User: Which surface of this bacterial OmpA-like domain-containing protein does the minibinder cover?

Target: MQLASDVLFDFDKATLKPEALASLEKLATVIKGYPRAAITVEGHTDAKGNDVYNQSLSERRAQAVADWLAANAGVERGRLETRGWGRTRPAAPNAKPDGSDDQAGRAKNRRVEIVIHKGR

Starting binder: SKKAEDANIIAVLEKMVDYMNARLKEFKKSFFAKGMTIKQGKKELKKLKKQVLKDVKKKFGKLVSKKVINERLDAISNRIDDFGTDFFEAVANQ

The two are predicted to dock like this:
Amino acid sequence: MQLASDVLFDFDKATLKPEALASLEKLATVIKGYPRAAITVEGHTDAKGNDVYNQSLSERRAQAVADWLAANAGVERGRLETRGWGRTRPAAPNAKPDGSDDQAGRAKNRRVEIVIHKGR
Amino acid sequence: SKKAEDANIIAVLEKMVDYMNARLKEFKKSFFAKGMTIKQGKKELKKLKKQVLKDVKKKFGKLVSKKVINERLDAISNRIDDFGTDFFEAVANQ
Repeated sequence: MQLASDVLFDFDKATLKPEALASLEKLATVIKGYPRAAITVEGHTDAKGNDVYNQSLSERRAQAVADWLAANAGVERGRLETRGWGRTRPAAPNAKPDGSDDQAGRAKNRRVEIVIHKGR
Repeated sequence: SKKAEDANIIAVLEKMVDYMNARLKEFKKSFFAKGMTIKQGKKELKKLKKQVLKDVKKKFGKLVSKKVINERLDAISNRIDDFGTDFFEAVANQ
């Protein structure tokens, strides 16, 4: 499950904005269907900027979502794992084949992914 | 140590973003307060982008390496362009 970072956070911020609540509640409903599953929250950025900063931002954003789940969705912290991938794991191209900017692709890459590990 | 250097880089880069965000917030207020057309707003945003990039380089460029500042200026430029695309589309649909 993927959540667009632009819905959850202001630019370069890791504090969840009030508008994020609707998306977070939908996430909580989905997780409620898997009450014992381990959950990995993964942060991603687009390719613009600095590797060190993007890694840090992606980690902090993943943690913010995980903290919200623990505080508001009844998810035990022992079930939650967070990872930041910075700009190393794109879901869409950051640039067009001619090398020009791909704003839509970059928007898709600015995301938080939720991995629900079914079974045990 | 690398952890101390990374923390310093991150702190400096966050200050650049804070500056940019404050300027974009002021732009939004000015756009509506002055009753700008979309064409006027695009011109003013282009001016603001140039000024923000100049100011960031002047204020922060010596606090990080040349590589880091150049990467960040590129990211700020793209962020302001993304803001403009989204903002003027929203205005046009109102």

Expert: The site spans the target's loops around Phe11 and Lys48, helical stretches around Tyr53 and Arg106, and nearby Arg110. The starting binder, our first reference, cannot be placed on it reliably. All structures and binding effects here are computed predictions, not experimental measurements.

User: Which binds more tightly, the reference or a binder with Asp6 to Pro and Ile9 to Ser?

Expert: The reference is predicted to. Neither has a reliable pose, so contacts cannot explain why, though both changes could destabilize helix 1.

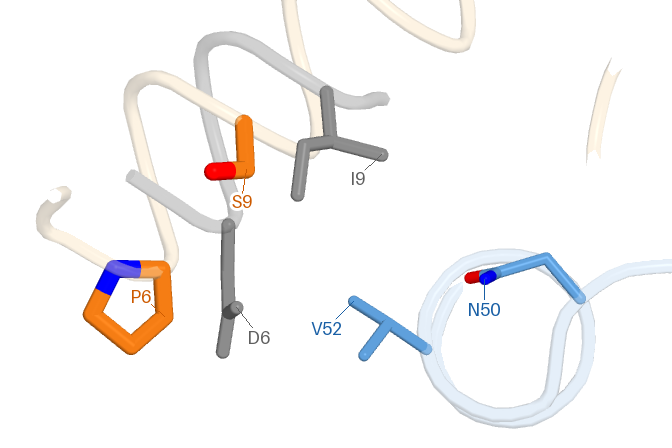
Binder Asp6 to Pro and Ile9 to Ser near target Asn50 and Val52, with old side chains gray, new ones orange and target residues blue. Throughout, dashed lines are the polar contacts of just the one model drawn; the text counts only contacts that most of the models share.

User: Would Ile10 to Gln with Arg79 to Met compromise the binder's hold?

Expert: Yes, the predicted hold weakens. Helix 1 loses a hydrophobic side chain and helix 3 a positive charge, but the placement remains too uncertain to suggest a cause.

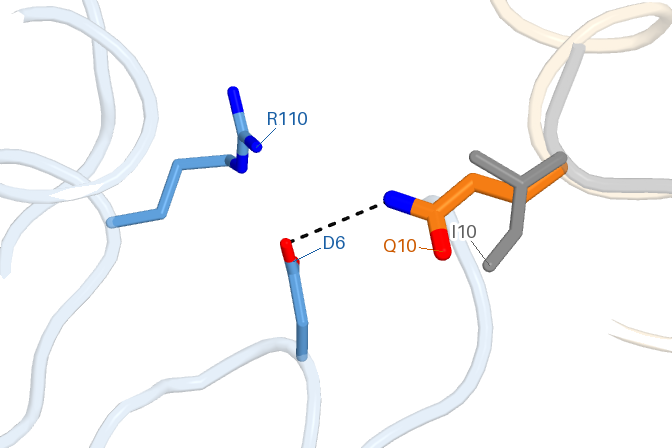
Binder Ile10 to Gln, with the old binder overlaid on the new pose, and target Asp6 and Arg110.

User: Do Met20 to Thr and Asn21 to Gln cost any binding?

Expert: No, predicted binding improves greatly, and this becomes the reference. The binder now has a defined pose, with both helix 1 residues against target Phe11 and Gln21 hydrogen bonding to its backbone. Together they plausibly anchor the helix on that loop.

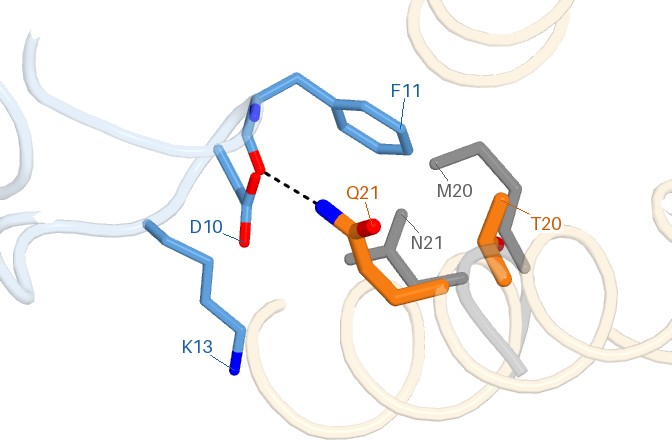
Binder Met20 to Thr and Asn21 to Gln beside target Asp10, Phe11 and Lys13.

User: Compare Asn78 to Ser plus Asp86 to Ala with the reference: which binds more tightly?

Expert: The variant does in the predictions, so both helix 3 changes stay. Ser78 keeps the contact with target Lys48 and adds a hydrogen bond, while Ala86 removes a negative charge near the target's Asp6. Either could help, as could new contacts from binder Ile10 to target Tyr53 and binder Thr85 to target Gln103.

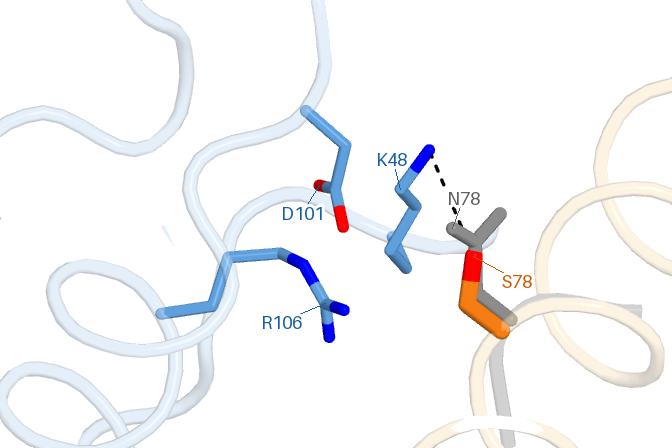
Binder Asn78 to Ser with target Lys48, Asp101 and Arg106.

User: Would Asp81 to Thr loosen the hold?

Expert: Unlikely; the modelled hold is about the same, and the reference stays. Either side chain only grazes target Gln103 from helix 3.

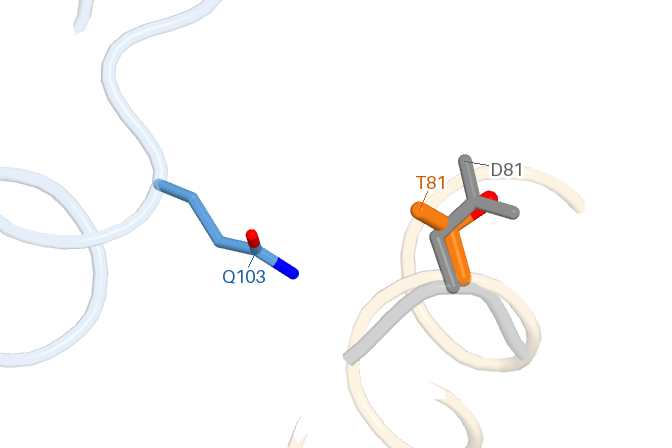
Binder Asp81 to Thr beside target Gln103.

User: Does Ile10 to Trp cost us anything?

Expert: Yes, predicted binding falls. Ile10 rests against target Val52, Tyr53 and Ser56, whereas tryptophan misses Val52. Binder Glu14 also loses its contact with target Tyr53 and salt bridge to Arg60, suggesting that the bulky ring displaces helix 1.

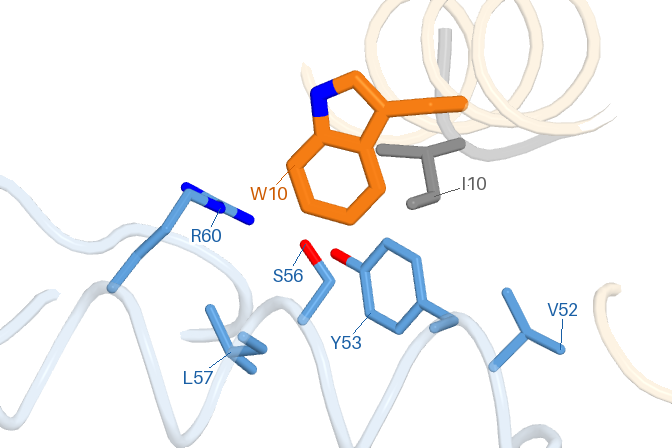
Binder Ile10 to Trp with target Val52, Tyr53, Ser56 and Arg60.

User: Which holds more tightly, Leu13 to Gly or the reference?

Expert: The variant is predicted to, and becomes the reference. Leucine in helix 1 lies against target Tyr53, which glycine hardly reaches. Binder Ile9, Glu71 and Arg79 gain contacts with target Val52, Asn50 and Asp12, respectively, although binder Ile10 leaves Tyr53 and Ser78 loses its hydrogen bond. Glycine usually destabilizes helices, but removing bulk here may let the binder settle better.

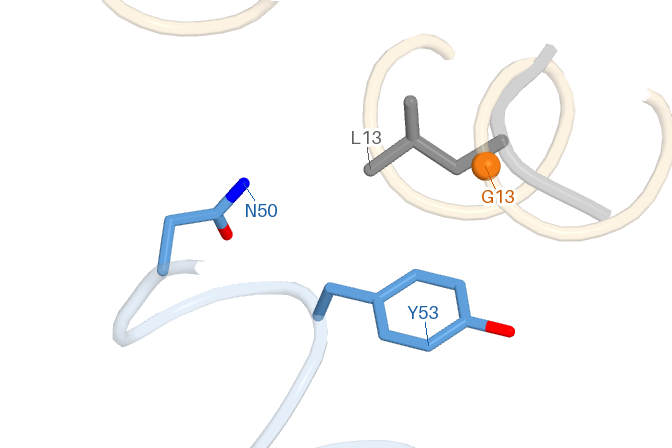
Binder Leu13 to Gly near target Asn50 and Tyr53.

User: Would Ile10 to Tyr with Val17 to Trp compromise the hold?

Expert: Yes, severely, according to the predictions. Tyr10 trades target Val52 for Tyr53, Leu57 and Arg60, and Trp17 adds a hydrogen bond to target Phe11's backbone. However, binder Gln21 loses its own bond there, Thr20 leaves Phe11, and the Glu14 salt bridge breaks. The two large rings seem to gain contacts at their neighbors' expense.

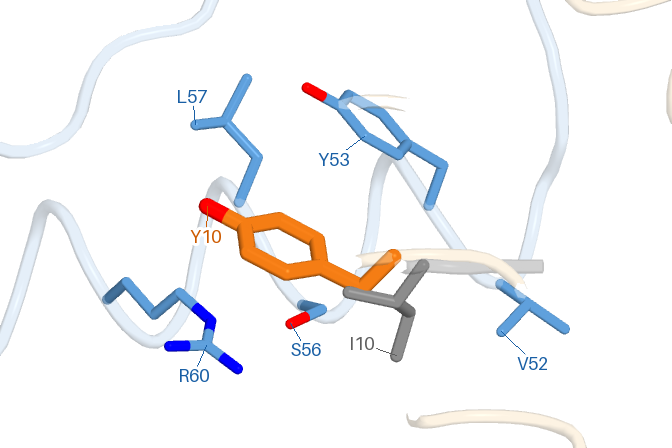
Binder Ile10 to Tyr with target Val52, Tyr53, Leu57 and Arg60.

User: Does Asp6 to Ser sacrifice any binding?

Expert: No, computed binding holds about level, leaving the reference unchanged. Binder Asp6 leans on target Val52 while serine only brushes it, so this contact seems dispensable.

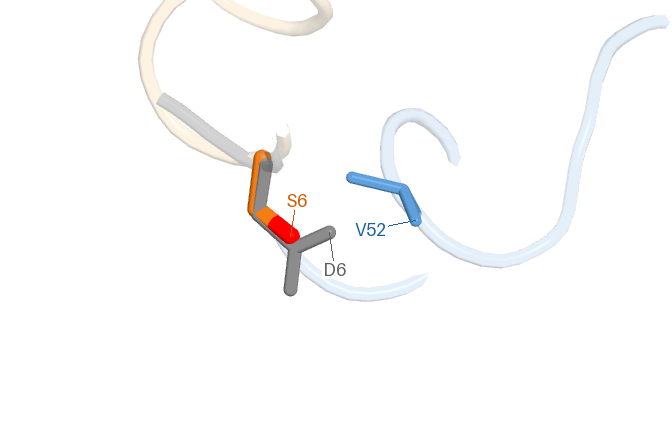
Binder Asp6 to Ser beside target Val52.

User: Compare Gln21 to Asn with the reference: which binds better?

Expert: The reference is expected to. Asparagine keeps the hydrogen bond to target Phe11's backbone but no longer nestles against that residue, nor do binder Thr20 and Leu24. This reversal isolates position 21, where glutamine's extra methylene apparently allows bonding and packing together.

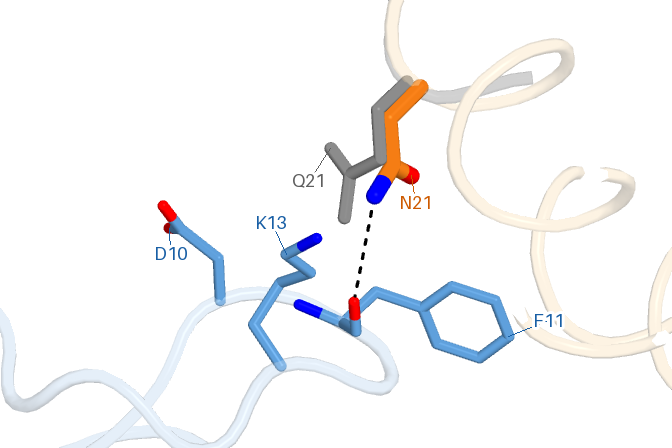
Binder Gln21 to Asn with target Asp10, Phe11 and Lys13.

User: Would Glu71 to Leu with Arg79 to Tyr weaken the hold?

Expert: Yes, the predicted loss is large. Leu71 still meets target Asn50 and adds Gly49. Tyr79 keeps target Phe11 but cannot replace arginine's salt bridges to target Asp12 and Asp46, and helix 1 loses contacts with Phe11 and Lys13. The missing charge is a plausible cause, though the changes are not separated.

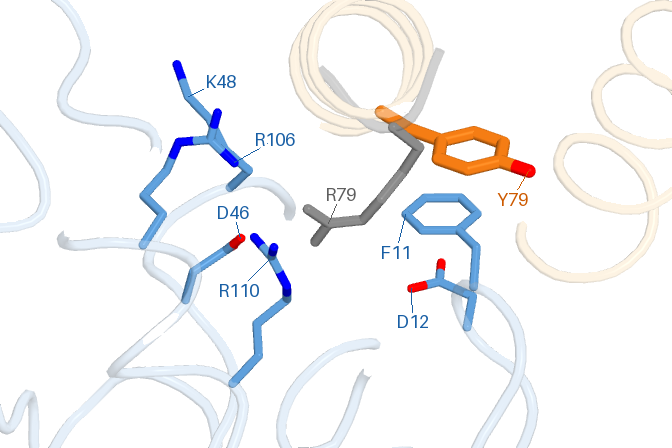
Binder Arg79 to Tyr with target Phe11, Asp12 and Asp46.

User: Do Asp18 to Glu and Leu24 to Ala cost anything?

Expert: No, predicted binding is about equal, and the reference stays. Glu18 gives up the salt bridge to target Lys13, while Ala24 still reaches target Phe11, now joined by binder Phe83. Neither that bridge nor leucine's bulk appears essential to helix 1's grip.

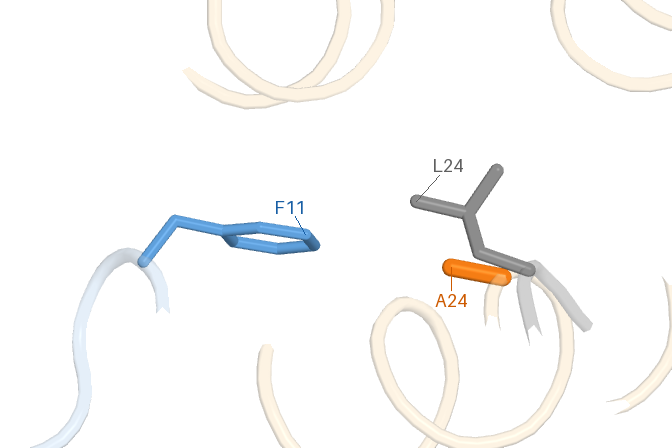
Binder Leu24 to Ala beside target Phe11.

User: Which binds more tightly, the reference or Asp18 to Glu with Arg79 to Tyr?

Expert: The reference, by a wide predicted margin. Salt bridges to target Lys13, Asp12 and Asp46 disappear, and binder Thr20 and Gln21 lose their packing against target Phe11. Since Glu18 is tolerated in the previous variant, Tyr79 is the likelier cause.

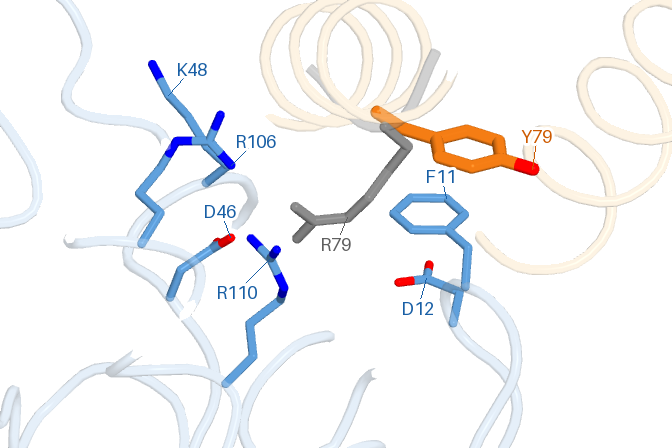
Binder Arg79 to Tyr among target Phe11, Asp12, Asp46 and Lys48.

User: Would Arg79 to Phe with Asp81 to Gln compromise binding?

Expert: Yes, modelled binding drops sharply. Gln81 only skims target Asp101 and Gln103. Phe79, like tyrosine, touches target Phe11 but forfeits the salt bridges, and helix 1 again loses contacts. An aromatic ring seems a poor match for these aspartates.

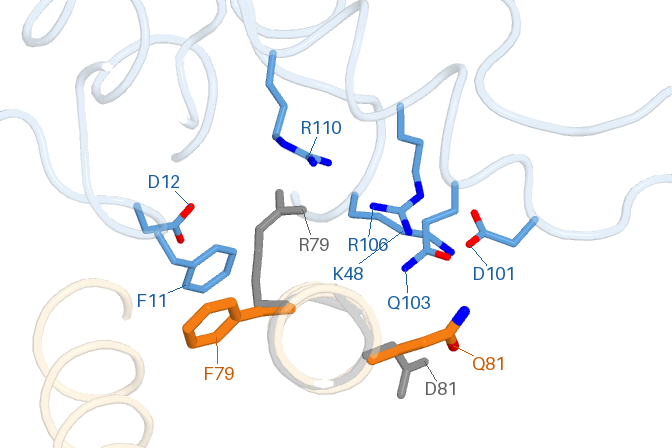
Binder Arg79 to Phe and Asp81 to Gln with target Phe11, Asp12, Asp101 and Gln103.

User: Does the binder's Asp6 to Glu carry a cost?

Expert: No, expected binding is much the same, so the reference stands. Both acids rest on target Val52, and the extra length apparently adds little.

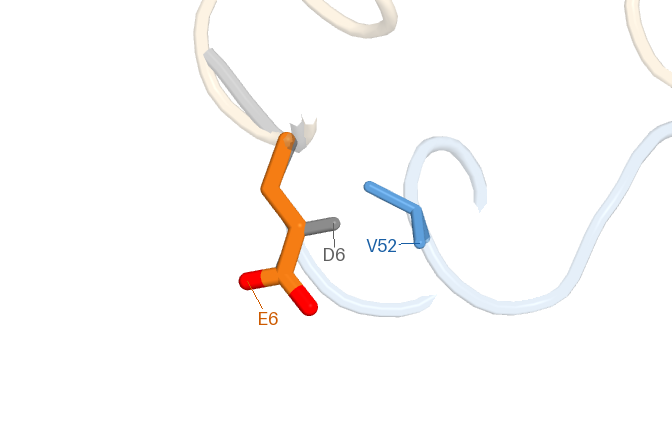
Binder Asp6 to Glu beside target Val52.

User: Compare Arg72 to Ser plus Arg79 to Gly with the reference: which holds more tightly?

Expert: The predictions favor the reference. In helix 3, Ser72 loses a salt bridge to target Asp12 and contact with Tyr53, while Gly79 loses its bridges and scarcely reaches target Phe11. Either could matter. The drop is smaller than in the variants with aromatics at 79, perhaps because those rings also disturb helix 1.

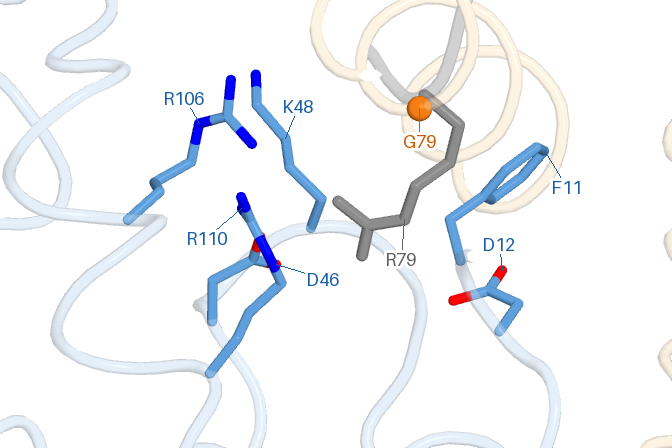
Binder Arg79 to Gly with target Phe11, Asp12 and Asp46.

User: Which design is best overall?

Expert: The one carrying Leu13 to Gly, Met20 to Thr, Asn21 to Gln, Asn78 to Ser and Asp86 to Ala. It has a confidently modelled interface and is predicted to bind far better than the start.

Final binder: SKKAEDANIIAVGEKMVDYTQARLKEFKKSFFAKGMTIKQGKKELKKLKKQVLKDVKKKFGKLVSKKVINERLDAISSRIDDFGTAFFEAVANQ

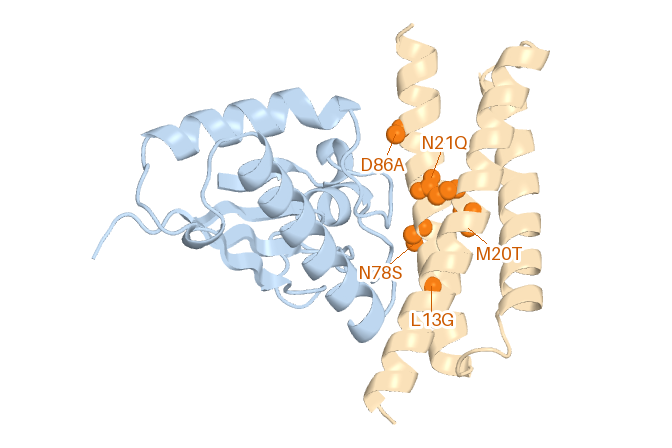
The final complex, with the target pale blue, the binder pale orange and side chains that differ from the start as orange spheres.

User: What does this target want from a binder?

Expert: On helix 1, the predictions favor compact Val17 and Thr20 around target Phe11, with Gln21 reaching its backbone. They also favor a medium-sized hydrophobic Ile10 against target Val52, minimal bulk at 13, and acidic Glu14 facing target Arg60.

On helix 3, they favor complementary charges, especially Arg79 against target Asp12 and Asp46, with Arg72 also meeting Asp12. Binder Asp74 pairs with target Lys48, and binder Asp82 with target Arg106 and Arg110, though neither acid is varied. Small, neutral Ser78 and Ala86 are favored as a pair.

Binder positions 6, 18, 24 and 81 look tolerant of modest changes. The predictions argue against large aromatics at 10, a shorter side chain at 21, and giving up arginine at 79, particularly for a ring.